# Sequence changes in a minibinder against methylmalonyl-CoA mutase

The target was the large subunit of methylmalonyl-CoA mutase.

Target sequence used: MAGAIRILIAKPGLDGHDRGAKVVAQALRDAGMDVIYTGLHQSVEDIVNAALREDVDVVGLSILSGTHLSICEKVIRQMREKGIGHKMVVVGGVIPEHDMPRLREMGVKGIFPNGTTFDAIISFLKENLAGPR

Starting binder sequence: SNFGVTLDEFRQFLKEYPVERKQYQERLREVRRRKGEMSRAEYRRRAQSAKDMISDRAYFIVAMRRYLKAHQ

Predicted complex (target, then binder):
């Protein structure tokens, strides 16, 4: 039987405010997920190495800086290079609607712009990661 | 590591976020007042950065209120 969903929550870049990411991480933990929070100022390489080391099911990116296209592209590319390109990537934060098609084209599976409830995020993850892993 | 967030910390964040949203709103007003002192590209960058922070704080105020209502 599948264990708890393991999800890495990361805040890349220079944003010094992580309370939102920690709040999301807590909501996911309350829903029964195994959450690894990497902290502030993570490079793309740090995030990918942590995802590999921790054997996560999901890499979740909290991005407020407008760098969501660049960061997601780099994360997905480096995950593929390290042999974990099959693991799910999701992104949250300020995500303009016009960027969503490009994010999906890159391989981002879940896009959670402002207005997405915690319950919707939880349901998405449970519905898309149900079954053997 | 100091990872978890207690219900009391959610309540504290709900006191902090409205203040921060107002601070970013003032930052946006200041960026607009100083528009002529910067390039058009720099103006757009700074204004968008402030708008993004306002939006993030507004979102989390709503999200945290809903969370607390469901967990009290």

All structures and the effects of every change were computed rather than measured.

## Design 1: R57Y

The R57Y variant was set against the starting sequence, and its predicted binding was inferior. Arg57, in the binder's second helix, had lain close to the like-charged target Arg19. Tyrosine removed that pairing, but the variant could not be placed reliably on the target, leaving the loss unexplained.

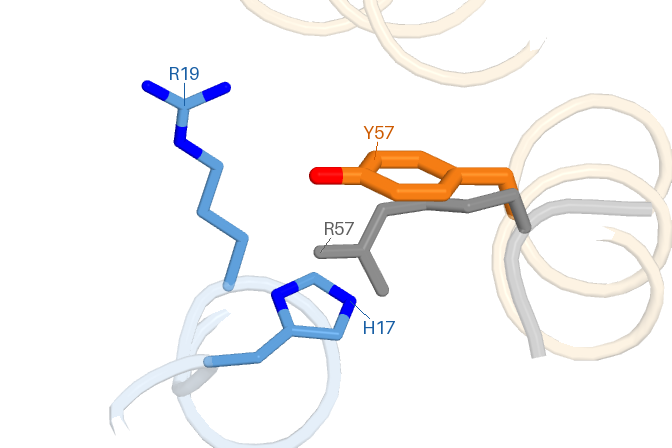
R57Y is shown with the old side chain in gray, the new one in orange, and target His17 and Arg19 in blue. Dashes in these pictures mark polar contacts in a single prediction; the text goes by what most predictions agree on, which may be fewer bonds.

## Design 2: E16R

With E16R in place, the binder was expected to bind less well. Glu16, in its first helix, had formed a salt bridge with target Arg19. No dependable complex emerged for the variant, but reversing the charge probably turned an attraction into a repulsion.

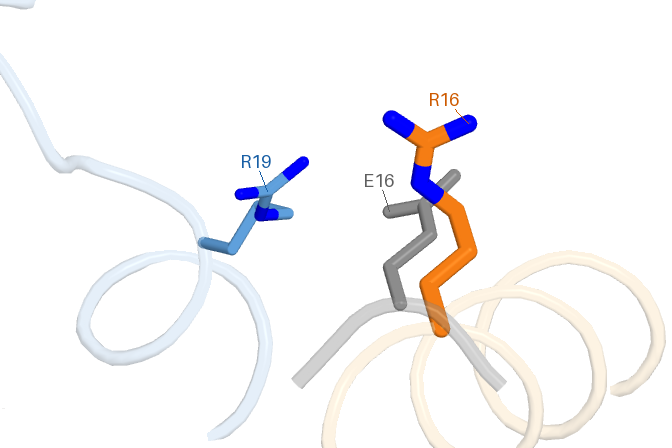
E16R is shown with target Arg19.

## Design 3: F13Y

After F13Y, the binder showed a large gain in predicted affinity. Phe13, in the first helix, had rested against target Arg19 and Val23, and Tyr13 did the same, so the contacts alone did not explain the gain. The added hydroxyl may have suited the partly polar surroundings while the ring preserved the packing. This design became the parent sequence.

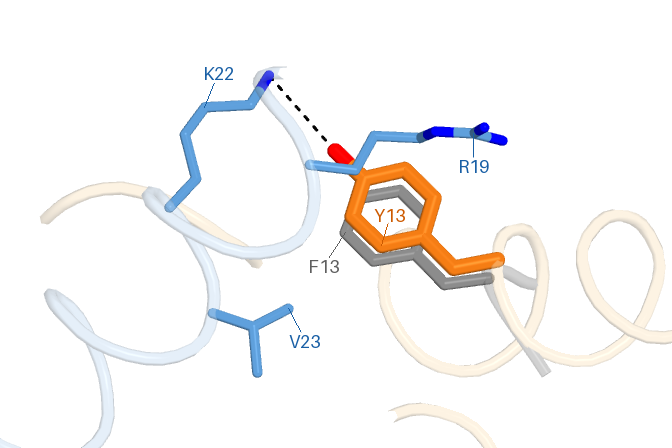
F13Y is shown with target Arg19, Lys22 and Val23.

## Design 4: M53I

Against the parent sequence, the M53I variant lost heavily on computed affinity. Met53, in the second helix, had lain against target His17 and Leu64, whereas the variant had no well-defined binding position. Isoleucine is also hydrophobic, but it branches next to the backbone and may have fitted poorly where a flexible chain had been.

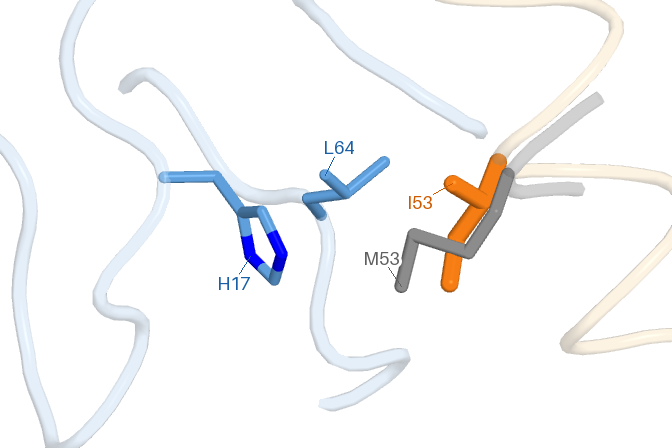
M53I is laid onto the parent's pose, with target His17 and Leu64.

## Design 5: Y13Q

When introduced into the parent sequence, Y13Q severely impaired predicted binding. The binder's Tyr13 had covered target Arg19 and Val23, and with glutamine the arrangement of the complex became uncertain. Since phenylalanine had made the same contacts as tyrosine, the likely lesson was that polarity could not substitute for a broad aromatic surface.

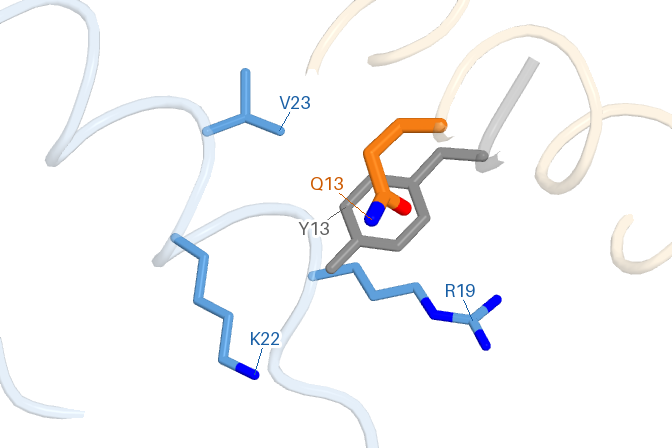
Y13Q is shown with target Arg19, Lys22 and Val23.

## Design 6: M53Q

For M53Q, the prediction was essentially unchanged binding. The binder's Met53 had contacted target His17 and Leu64, while Gln53 only grazed Leu64. Glutamine resembles methionine in being flexible and unbranched near the backbone, so the contrast with isoleucine suggested that shape mattered more here than hydrophobicity. The parent sequence kept Met53.

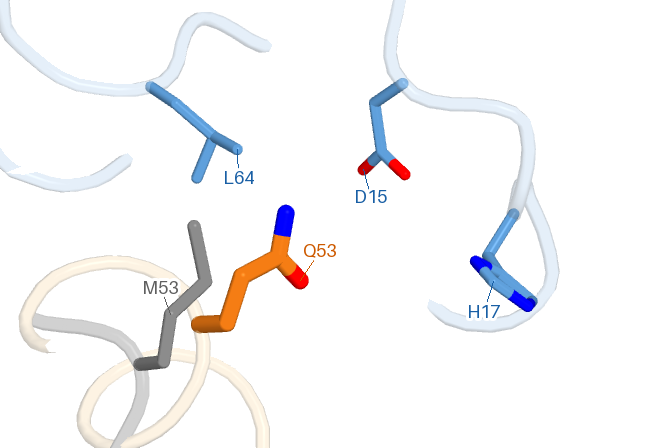
M53Q is shown with target Asp15, His17 and Leu64.

## Design 7: Y17T

The Y17T variant was compared with the parent sequence, and its modelled binding was far inferior. Tyr17, in the first helix, had leaned on target Arg19. The variant gave no trustworthy structure of the complex, but a short threonine probably could not replace a ring lying against the long arginine side chain.

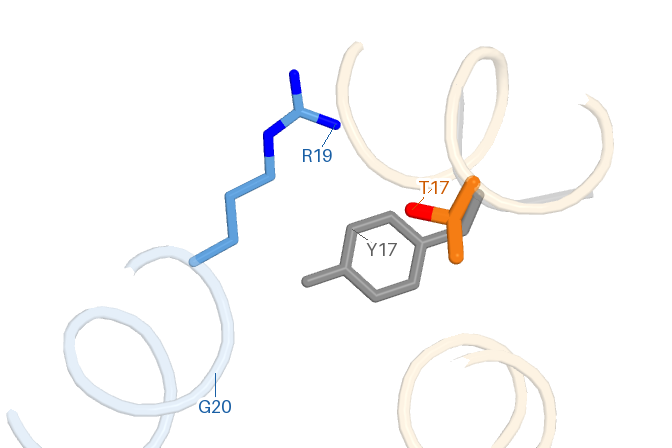
Y17T is shown with target Arg19 and Gly20.

## Design 8: G4I

With G4I in place, the binder was predicted to bind better. Gly4, in its N-terminal loop, had only brushed target Gln26 and Arg29. Ile4 nestled against target Lys22, Ala25, Gln26, Arg29 and Val35 and made a backbone hydrogen bond to Gln26.

Elsewhere, binder Asn2 gained a backbone hydrogen bond to target Arg29, and binder Asp56 a hydrogen bond to target Asn114. Isoleucine probably helped by burying surface that glycine could not reach, and perhaps by stiffening the loop. This design, carrying G4I and F13Y, became the parent sequence.

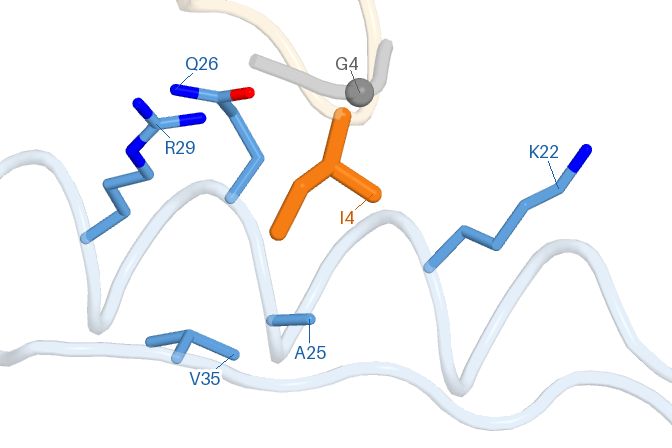
G4I is shown with target Lys22, Ala25, Gln26, Arg29 and Val35.

## Design 9: V5I and R57D

After V5I and R57D, the binder showed a large loss in predicted affinity. Its loop residue Val5 had touched target Lys22 and Gln26, with a backbone hydrogen bond to the latter. In this parent, binder Arg57 had hydrogen-bonded to target His17 while still lying near Arg19.

The variant could not be positioned with confidence. Crowding in the loop or loss of the arginine's reach might have outweighed any benefit from the new negative charge, but the two changes could not be separated.

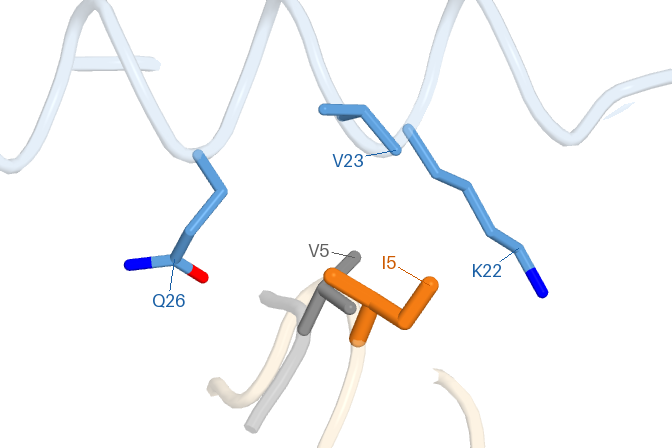
V5I is shown with target Lys22, Val23 and Gln26.

## Design 10: Y13M and D52Y

Against the parent sequence, the variant with Y13M and D52Y lost by a wide margin on modelled affinity. Here binder Tyr13 had hydrogen-bonded to target Lys22 besides covering Arg19 and Val23, and Asp52 in the second helix had met target Val94. The new complex was poorly defined. Losing the ring and hydroxyl was a plausible cause, although added bulk at position 52 could also have contributed.

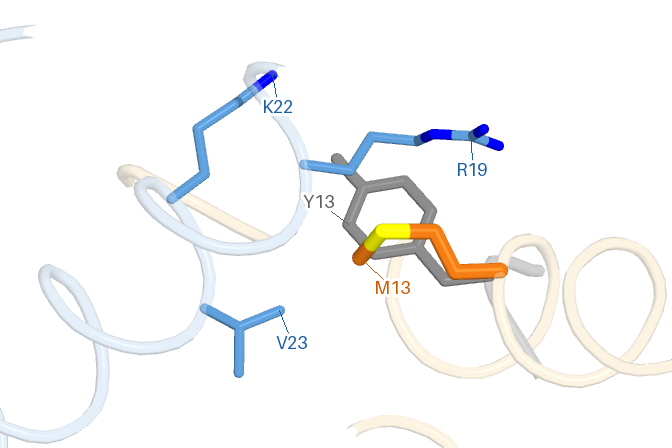
Y13M is shown with target Arg19, Lys22 and Val23.

## Design 11: N2D

Introducing N2D had no appreciable effect on predicted binding. Both Asn2 and Asp2 in the binder's loop made a backbone hydrogen bond to target Arg29. Such a bond need not depend on the side chain, which probably explained the tie. The change was not carried forward.

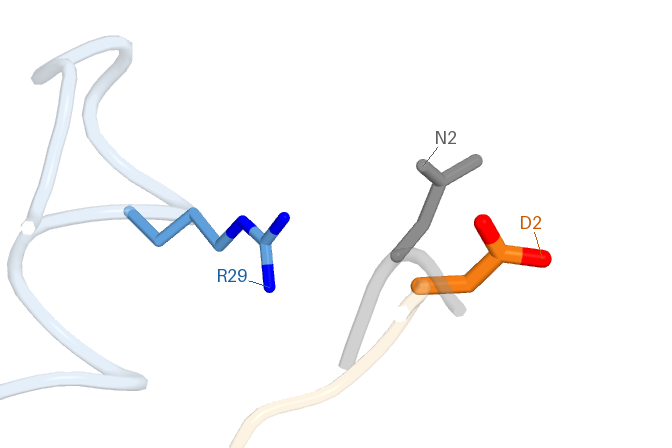
N2D is shown with target Arg29.

## Design 12: M53Q

For M53Q, now in the parent containing Ile4, the prediction was again little change in binding. Methionine's packing with target His17 and Leu64 gave way to a glancing contact with Leu64. Binder Ser55 replaced Asp56 as the hydrogen-bond partner of target Asn114, and binder Tyr13 lost its bond to target Lys22, suggesting that this bond was not essential. Met53 was retained.

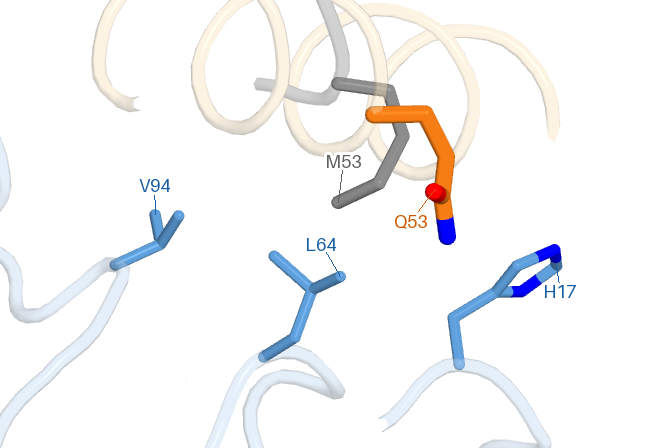
M53Q is shown with target His17, Leu64 and Val94.

## Design 13: Y24Q and F60M

The variant with Y24Q and F60M was set against the parent sequence, and its computed binding was inferior. Tyr24, in the first helix, had scarcely reached target His17, and Gln24 made no consistent contact. Phe60, in the second helix, had spanned target Gly20, Val23, Val24 and Phe118, whereas Met60 reached only Val23.

Hydrogen bonds from binder Asp56 to target Asn114 and from binder His71 to target Asp30 also disappeared. Poorer coverage of the hydrophobic patch seemed the likeliest cause, though neither change was tested alone.

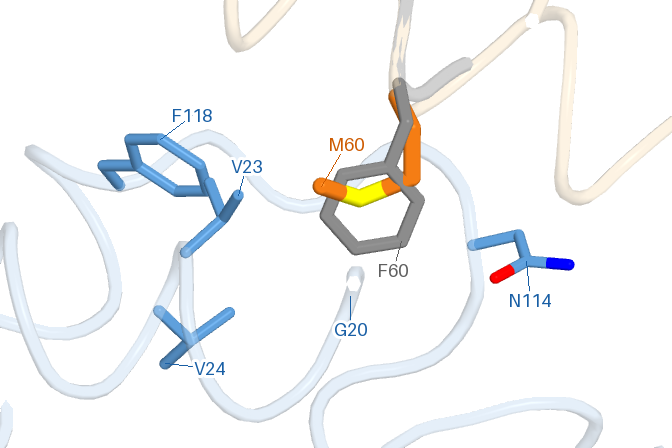
F60M is shown with target Gly20, Val23, Val24, Asn114 and Phe118.

## Design 14: E16N and R66L

With E16N and R66L in place, the binder was expected to bind far less well. Its Glu16 had formed a salt bridge with target Arg19, and Arg66 in its second helix another with target Asp119. Neither neutral replacement could form an ion pair, and no convincing binding mode emerged. Either loss, or both, could have been responsible.

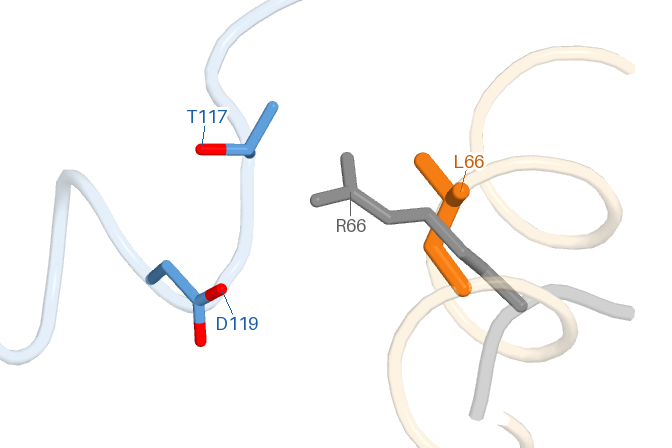
R66L is laid onto the parent's pose, with target Thr117 and Asp119.

## Design 15: N2H

After N2H, predicted affinity was about level with that of the parent sequence. The binder's His2 kept the backbone hydrogen bond to target Arg29. Three different side chains had behaved alike, which suggested that this loop position acted through its main chain. Asn2 stayed.

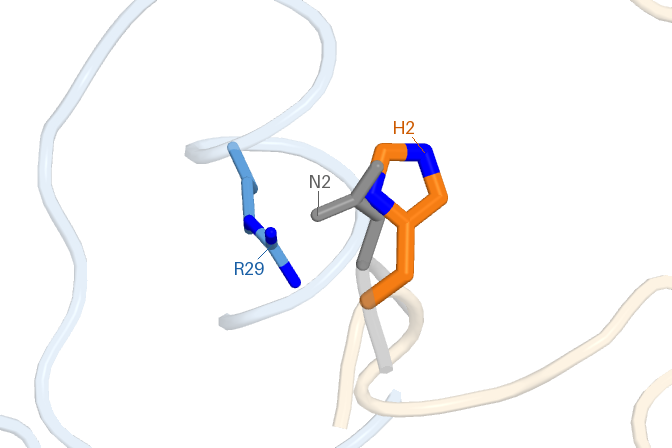
N2H is shown with target Arg29.

## Design 16: I4L and F10D

Against the parent sequence, the variant with I4L and F10D fell far behind on predicted affinity. Binder Ile4 had occupied the patch around target Ala25 and Val35, and Phe10 in the first helix had pressed against target Val23 and Gln26. The variant's placement was unreliable. A carboxylate beside the nonpolar Val23 was probably costly, although leucine's different shape may also have mattered.

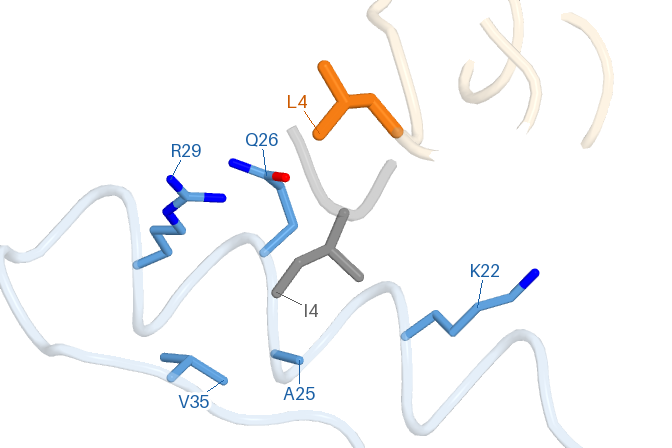
I4L is laid onto the parent's pose, with target Lys22, Ala25, Gln26, Arg29 and Val35.

## Design 17: V5T

When introduced into the parent sequence, V5T greatly impaired modelled binding. Thr5 in the binder's loop still touched target Lys22, but lost both the packing and the backbone hydrogen bond that valine had made with target Gln26. Binder Ile4 gained contact with target Tyr37, while binder His71 lost its hydrogen bond to target Asp30. Threonine is nearly the same shape as valine, so exchanging a methyl group for a hydroxyl probably disturbed a site suited to nonpolar packing.

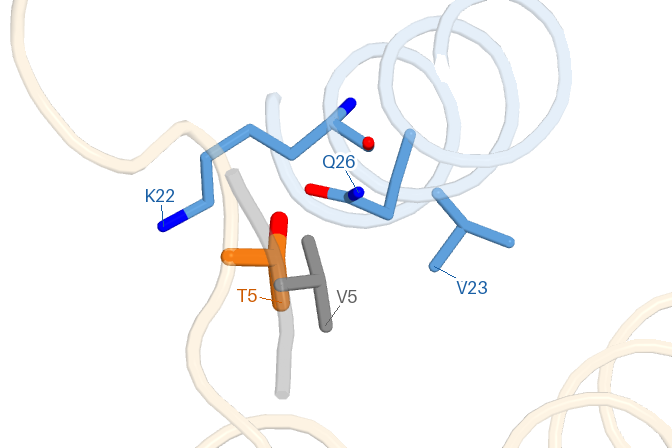
V5T is shown with target Lys22, Val23 and Gln26.

## Design 18: F3P and F10I

For F3P with F10I, the prediction was better binding. Pro3 in the binder's loop only skimmed target Gln26 and Arg29, as Phe3 had in this parent. Binder Ile10 kept the contact with target Val23 but not that with Gln26. Target Val23 gained contact with binder Val5 and lost it with Phe60, and the hydrogen bond to target Asn114 passed from binder Asp56 to Ser55.

Proline may have restrained the loop, or the smaller isoleucine may have let its neighbours settle, but neither change could be credited alone. Both were kept.

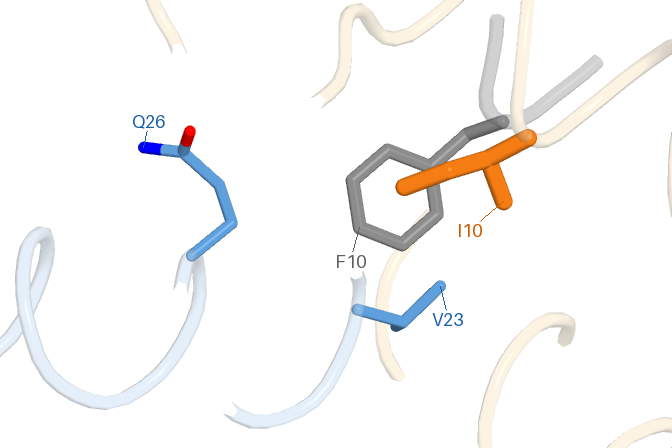
F10I is shown with target Val23 and Gln26.

## The resulting binder

The best design overall carried F3P, G4I, F10I and F13Y, and was predicted to bind far better than the starting sequence.

Final binder sequence: SNPIVTLDEIRQYLKEYPVERKQYQERLREVRRRKGEMSRAEYRRRAQSAKDMISDRAYFIVAMRRYLKAHQ

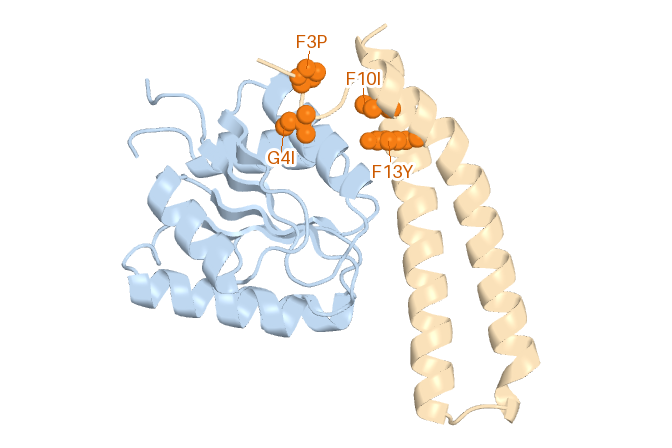
The final complex is shown with the target in pale blue, the binder in pale orange, and the side chains that differ from the start as orange spheres.

## What the predictions favored

The predictions favored close coverage of the target helix running from Arg19 to Asp30. In the binder's loop, this meant isoleucine at position 4 and valine at position 5, each combining nonpolar packing with a backbone hydrogen bond to target Gln26. The first helix did best with a hydrophobic residue at position 10 against target Val23, tyrosines at 13 and 17 against target Arg19, and glutamate at 16 to pair with that arginine.

In the second helix, the preferred designs kept Phe60 over the patch around target Val24 and Phe118, and a flexible side chain at position 53. Binder Glu20, Tyr59 and Tyr67 also contacted the target but were never varied, while position 2 tolerated both replacements tried.

The predictions argued against a positive charge at binder position 16, loss of the ring at 13 or 17, polar threonine at 5, branching next to the backbone at 53, and tyrosine at 57. Paired changes cautioned, less firmly, against aspartate at 10 and methionine at 60.